# Mutating a nanobody against a YqzL family protein

The target, a YqzL family protein from Eubacteriales: MKRYEVIWEIFNKCSGNQMRDVFFEEIETDDPDAYVSERFQGYTITPEKNHPAGERIYEIEADGLRQRLSLTEI

The starting binder, a 118-residue nanobody: ELQLVESGGGLVQAGGSLTVSCAASGRTLSNYASGWSRQAPGKERELVAVIGRRGRTFYADTVKGRFTISRDNAKNTLYLQMNSLKPEDTAMYYCAAAVYGRKAFDYWGQGTQVTVSG

Modelled complex:
Amino acid sequence: MKRYEVIWEIFNKCSGNQMRDVFFEEIETDDPDAYVSERFQGYTITPEKNHPAGERIYEIEADGLRQRLSLTEI
Amino acid sequence: ELQLVESGGGLVQAGGSLTVSCAASGRTLSNYASGWSRQAPGKERELVAVIGRRGRTFYADTVKGRFTISRDNAKNTLYLQMNSLKPEDTAMYYCAAAVYGRKAFDYWGQGTQVTVSG
């Protein structure tokens, strides 16, 4: 099991509201891709290819809200 | 129990700078996600900036490039450096902290008033 710091961003749909919800979590997993797929089952998940080394970034669309999930090994 | 006390608010001219501080006691602040929210009269409270246990920072779009959040672990204190202040930044500024995995801040200070005159 490896540990990851998870940063979860939920982007607001309101055009006049620029606030984002940002949440910090820690998880343990052998398979971070599987973790993300299970967590966001049924939603569109797009892994980002251009990201800092040691970081995994996923763009998620859920119920019309854009979200981003960042996993960094710790 | 984690307790948060803000200080450093005041009256400042537009274009000026101000640092607000949040002294934490009872627990070690660096074990939490911590940040600043603000509320102007008649408006919803908005997240301004947040810093994680490992130092990752996030900012509201309205303050990016002007505000800097930081944490001094030796002093158990959170800071918000505010530059290029605008009258729109006038608000009560609240320090807040969250346990990792929680979707809301669990601890809040009483706030410190920042007033930016035009």

The site lay mostly on the target's strands, where a hydrophobic patch (Ile7, Val22, Phe24) sat among acidic residues (Glu5, Glu9, Glu25, Glu26, Glu55). In the binder's CDR2, Val50 and Phe58 covered the patch, while Arg53 and Arg56 formed salt bridges to target Glu26 and Glu55, respectively. In CDR3, Tyr100 lay along target Phe24, Glu25 and Glu26, and Gly101 made a backbone hydrogen bond with Phe24.

All structures and binding effects here came from computation rather than experiment. Numbering is sequential along each chain, not by an antibody scheme. The parent sequence means the best design at each point.

## Phe58→Asp/Tyr59→Arg

Predicted binding was much weaker with Phe58→Asp/Tyr59→Arg in CDR2. Binder Phe58 had rested against target Ile7, Glu9, Val22 and Phe24, and the Tyr59 backbone had hydrogen-bonded to target Arg20. The variant could not be placed reliably, but a carboxylate plausibly suited neither the hydrophobic patch nor nearby Glu9.

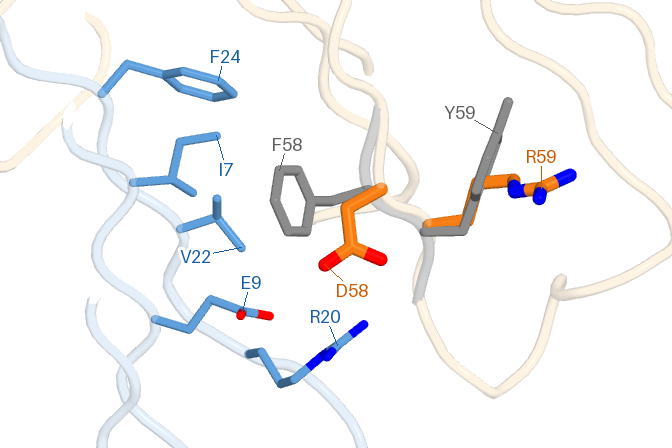
Phe58→Asp/Tyr59→Arg overlaid on the parent pose, with old side chains gray, new ones orange, and target Ile7, Glu9, Arg20, Val22 and Phe24 blue. The close-ups each come from a single predicted structure, whose polar contacts are dashed; the text goes by what most predictions agree on, which may be fewer bonds.

## Tyr59→Leu/Gly101→Pro

Tyr59→Leu/Gly101→Pro was predicted to be strongly deleterious, and gave no dependable pose. Both binder positions had used backbone hydrogen bonds, to target Arg20 and Phe24 respectively. Proline lacks an amide hydrogen and restricts the backbone, so it may have disrupted CDR3's pairing with the target strand.

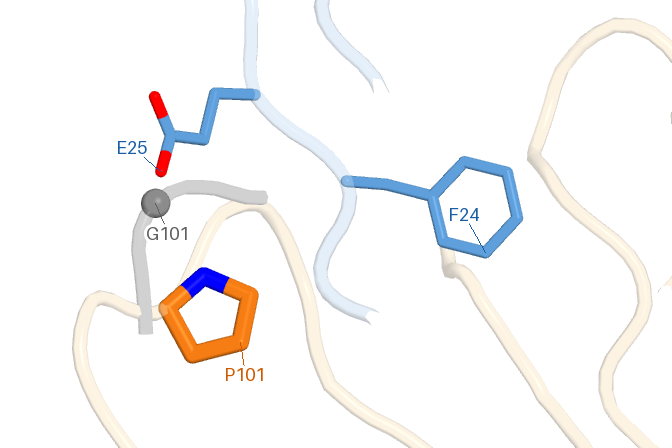
Gly101→Pro overlaid on the parent pose, beside target Phe24 and Glu25.

## Tyr100→Val/Lys103→Leu

The modelled interaction got much weaker with Tyr100→Val/Lys103→Leu in CDR3. Binder Tyr100 had combined broad packing with a hydrogen bond to target Glu5, while Lys103 had touched target Trp8 and Phe23. The new arrangement was uncertain, though valine's short reach and missing hydroxyl probably contributed.

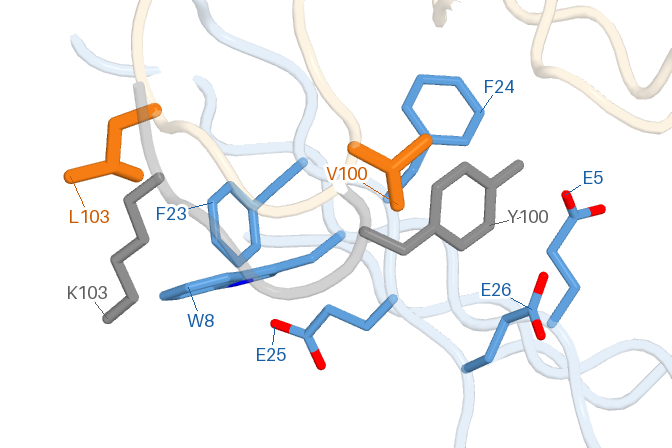
Tyr100→Val/Lys103→Leu near target Glu5, Trp8, Phe23 and Phe24.

## Gly52→Ser/Arg54→Tyr/Arg102→Gln

Predicted binding was stronger with Gly52→Ser/Arg54→Tyr/Arg102→Gln, which became the parent sequence. In CDR2, Ser52 added a hydrogen bond to target Glu5. Tyr54 kept the arginine's packing against target Glu5 and Ile74, and also packed against and hydrogen-bonded to Glu26. Binder position 102 only grazed target Phe23, before and after.

Binder Arg56 also gained a salt bridge to target Glu5, although some contacts went, including binder Tyr59's bond to target Arg20. Hydroxyl donors facing carboxylates offer a likely explanation, but no mutation was tested alone.

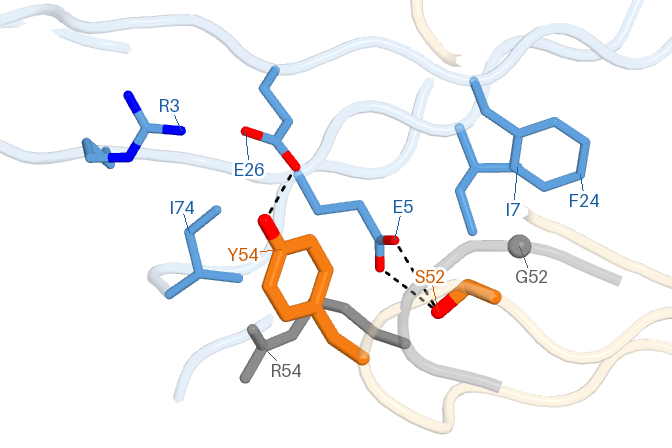
Arg54→Tyr and Gly52→Ser with target Glu5, Phe24, Glu26 and Ile74.

## Arg53→His/Phe105→Leu

Arg53→His/Phe105→Leu was predicted to weaken binding. Histidine, shorter and mostly uncharged, lost the salt bridge to target Glu26, and leucine in CDR3 lost the phenylalanine's contact with target Phe24. Either loss could have been responsible.

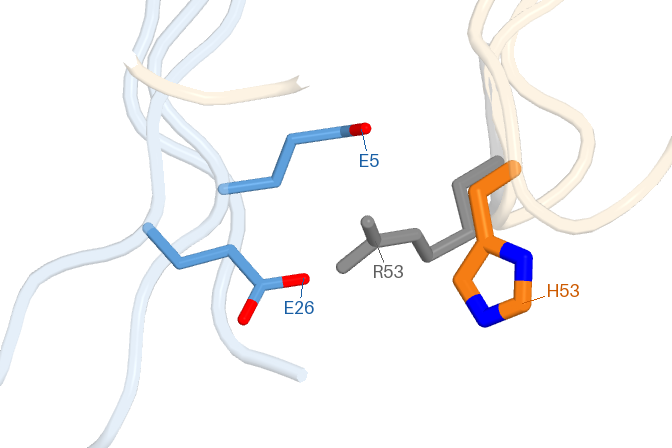
Arg53→His near target Glu5 and Glu26.

## Tyr54→Asp/Gly101→Ile

With Tyr54→Asp/Gly101→Ile, predicted binding was far weaker and no trustworthy pose emerged. Aspartate would have put negative charge where binder Tyr54 had met target Glu5 and Glu26. Branched isoleucine may also have crowded the backbone pairing with target Phe24.

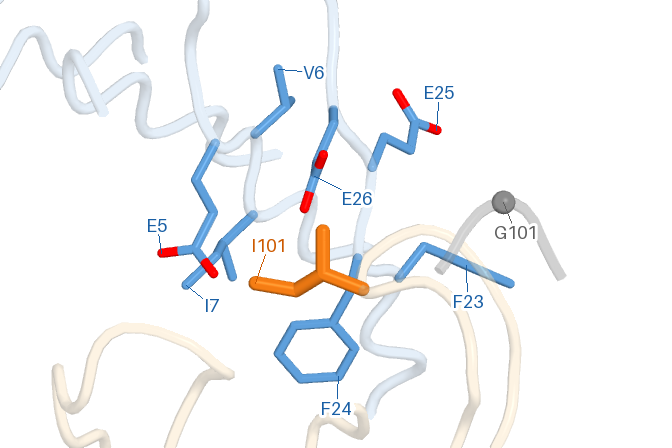
Gly101→Ile overlaid on the parent pose, near target Phe23, Phe24 and Glu25.

## Ala33→Gly/Val99→Pro

Ala33→Gly/Val99→Pro was predicted to be beneficial and was carried forward. Direct contacts did not explain this: Gly33 in CDR1 gave up most of alanine's contact with target Phe24, and Pro99 in CDR3 only brushed that ring, as valine had.

The loops may have settled differently, since binder Ser52, Arg56 and Gln102 gained packing against target Phe24, Ser70 and Trp8, respectively.

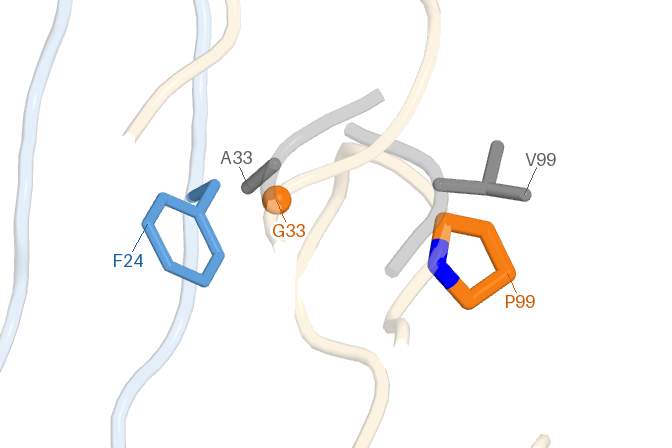
Ala33→Gly/Val99→Pro beside target Phe24.

## Ile51→Met/Tyr100→Phe

Ile51→Met/Tyr100→Phe made the modelled interaction much weaker. Without the hydroxyl, binder Phe100 lost the hydrogen bond to target Glu5 and kept packing only against Glu26. This suggests the hydroxyl had anchored the ring. However, Met51, which lost isoleucine's faint contact with target Phe24, could also have disturbed CDR2.

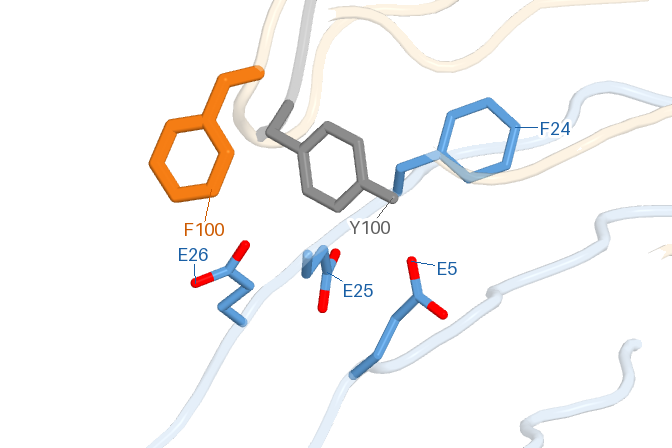
Tyr100→Phe with target Glu5, Phe24, Glu25 and Glu26.

## Arg56→Gly/Phe58→Leu

Arg56→Gly/Phe58→Leu was predicted to be roughly neutral, so the parent sequence stayed. Glycine gave up binder Arg56's salt bridges to target Glu5 and Glu55 and its hydrogen bonds to Ser70 and Thr72. Binder position 58 shifted from target Ile7 to Glu9. The contacts did not explain why so much could go so cheaply; perhaps desolvating and ordering the arginine had offset its bonds.

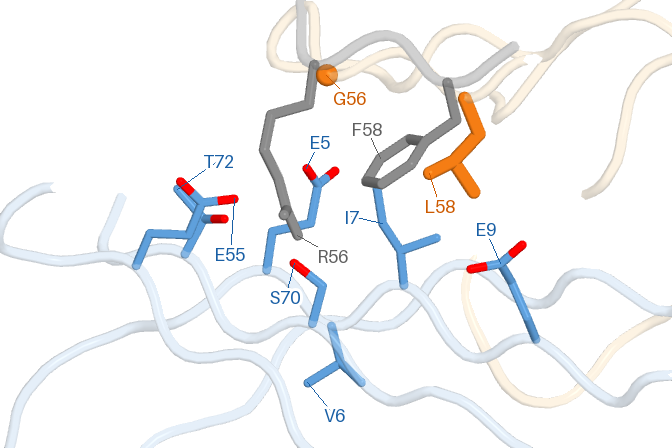
Arg56→Gly/Phe58→Leu near target Glu5, Ile7, Glu9 and Glu55.

## Gly101→Leu/Lys103→Leu

Predicted binding was much weaker after Gly101→Leu/Lys103→Leu. Binder Leu101 lost the backbone hydrogen bond with target Phe24, while position 103 remained at the fringe of target Val22 and Phe23. That made position 101 the likelier cause.

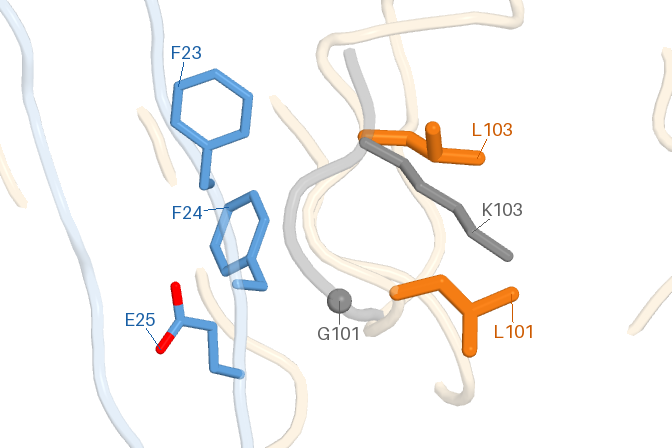
Gly101→Leu/Lys103→Leu along target Phe23, Phe24 and Glu25.

## Arg56→Ile/Gly101→Leu

The modelled interaction got weaker with Arg56→Ile/Gly101→Leu. Binder Ile56 retained only packing against target Ile7. This time Leu101 kept its backbone bond with target Phe24, and binder Gln102 added another, which may explain the smaller setback than in the previous design. Leucine therefore did not always break the pairing.

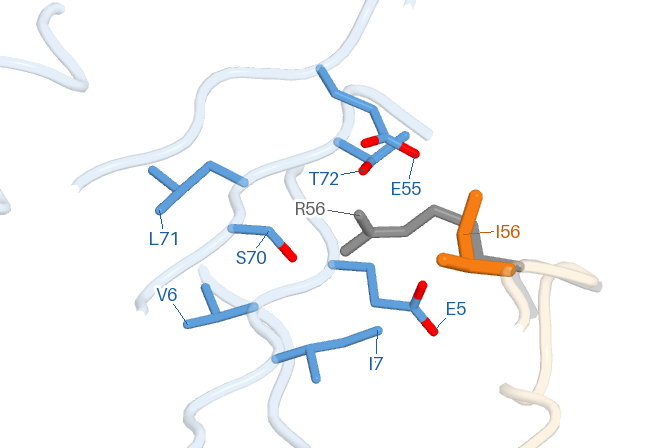
Arg56→Ile with target Glu5, Ile7, Glu55 and Ser70.

## Gln102→Lys/Asp106→Ala

Gln102→Lys/Asp106→Ala in CDR3 left predicted binding about the same and was not kept. Lysine lay against target Trp8 and Glu25 as glutamine had, but approached target Arg39, possibly cancelling any benefit of positive charge. Binder position 106 had no lasting target contact in either form.

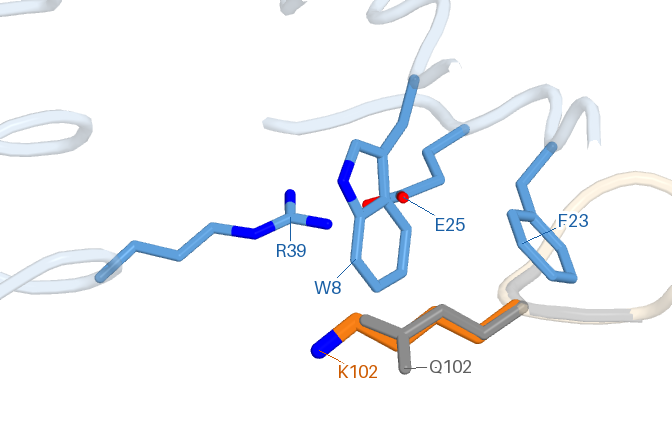
Gln102→Lys near target Trp8, Glu25 and Arg39.

## Val50→Met/Ser52→Ala/Arg56→Glu

Val50→Met/Ser52→Ala/Arg56→Glu was predicted to weaken binding greatly. Binder Met50 moved from target Phe24 to Val22, and Ala52 lost serine's hydrogen bond to target Glu5. Binder Glu56 faced target Glu5 and Glu55 with the same charge. Since removing the arginine had been tolerated earlier, repulsion probably mattered more than the missing salt bridges.

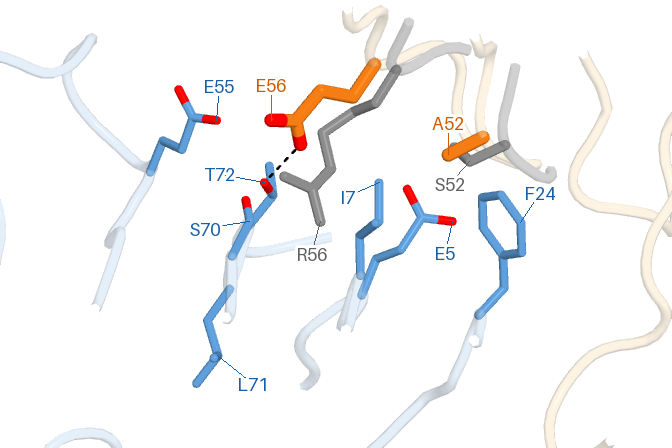
Arg56→Glu and Ser52→Ala with target Glu5, Phe24, Glu55 and Thr72.

## Arg56→Ser/Phe58→Trp/Lys103→Phe

With Arg56→Ser/Phe58→Trp/Lys103→Phe, the modelled interaction got far weaker. Binder Trp58 hydrogen-bonded to target Glu9 and reached Arg20 and Val22, while Phe103 settled against target Trp8 and Phe23. Meanwhile, position 56 lost its salt bridges, position 58 left target Ile7, and binder Gln102 left Trp8. The added aromatic bulk may have displaced more useful contacts.

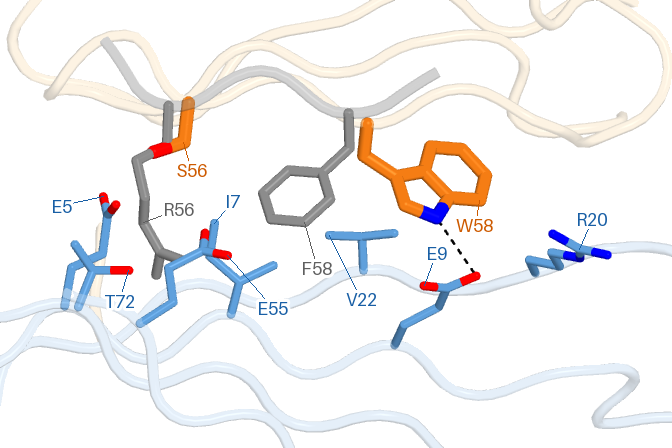
Arg56→Ser and Phe58→Trp near target Ile7, Glu9, Arg20 and Val22.

## Arg56→Ser/Phe58→Lys

Arg56→Ser/Phe58→Lys was predicted to strengthen binding and became the parent sequence. Binder Ser56 hydrogen-bonded to target Glu5. Lys58 took over the arginine's salt bridge to target Glu55 and hydrogen bond to Ser70, while packing against Ile7 and Glu9.

Lysine apparently supplied both a hydrophobic stem and a well-placed charge, despite nearby target Arg68. The previous design also had Ser56, so the difference between them lay at binder positions 58 and 103.

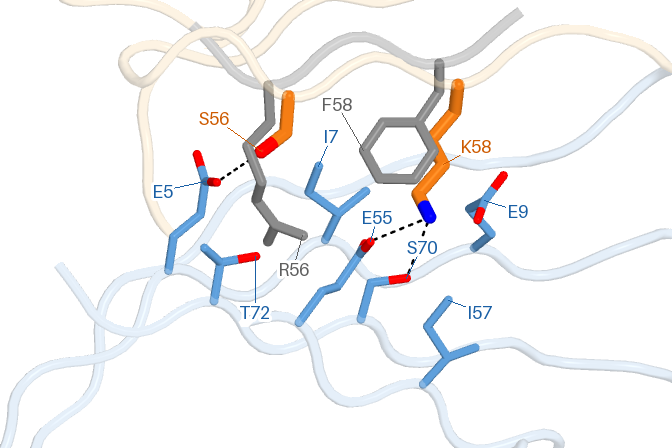
Arg56→Ser/Phe58→Lys with target Glu5, Ile7, Glu55 and Ser70.

## Gly33→Leu/Pro99→Arg/Phe105→Ser

Gly33→Leu/Pro99→Arg/Phe105→Ser was predicted to be highly deleterious, leaving the pose unresolved. All three binder positions had bordered target Phe24, with Phe105 packed against it. Enlarging the first two while removing that ring plausibly spoiled the fit.

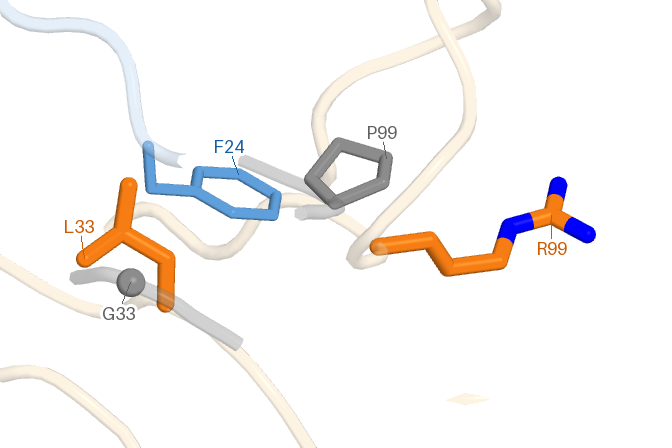
Gly33→Leu and Pro99→Arg beside target Phe24.

## Asn31→Asp/Ala104→Gly

Predicted binding was essentially unchanged by Asn31→Asp/Ala104→Gly, which was not kept. Before and after, CDR1 position 31 made no stable contact and CDR3 position 104 only skimmed target Phe23. Binder Leu47 and Gln102 lost packing against target Arg20 and Trp8 without evident cost.

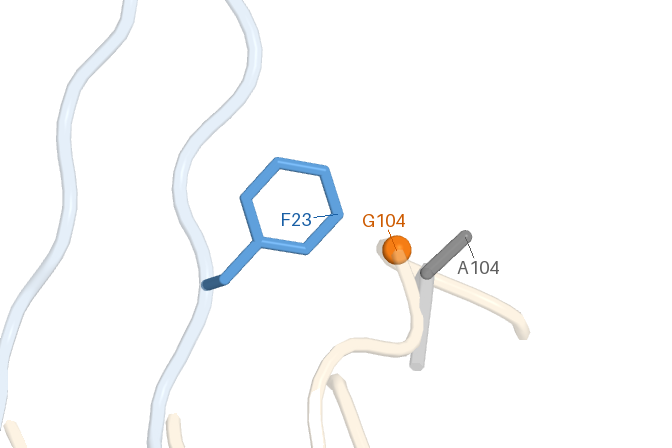
Ala104→Gly near target Phe23.

## What this target wants from a binder

The best design overall came from the Arg56→Ser/Phe58→Lys step and carried Ala33→Gly/Gly52→Ser/Arg54→Tyr/Arg56→Ser/Phe58→Lys/Val99→Pro/Arg102→Gln. Its predicted binding was much stronger than the starting binder's, with moderate confidence in the modelled interface.

Its sequence: ELQLVESGGGLVQAGGSLTVSCAASGRTLSNYGSGWSRQAPGKERELVAVISRYGSTKYADTVKGRFTISRDNAKNTLYLQMNSLKPEDTAMYYCAAAPYGQKAFDYWGQGTQVTVSG

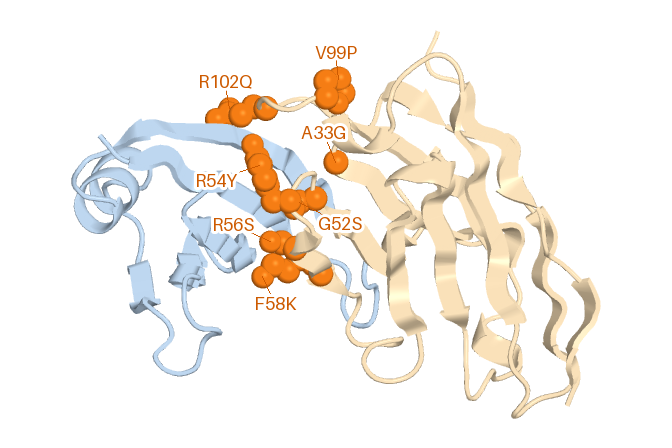
The final complex, with the target pale blue, the binder pale orange, and side chains that differ from the start as orange spheres.

The predictions favored a close fit around target Phe24, with binder Val50 and Phe105 against the ring and compact residues at 33 and 99. For the target's glutamates, they favored hydroxyl donors at binder positions 52, 54, 56 and 100, plus Arg53 facing target Glu26 and Lys58 facing target Glu55. Glycine appeared best at binder position 101 for backbone pairing, while 102 accepted glutamine or lysine.

The predictions argued against acidic residues at binder positions 54, 56 and 58, proline or bulk at 101, and losing the Tyr100 hydroxyl or Phe105 ring. Because mutations always came in combination, each of these preferences remains an inference.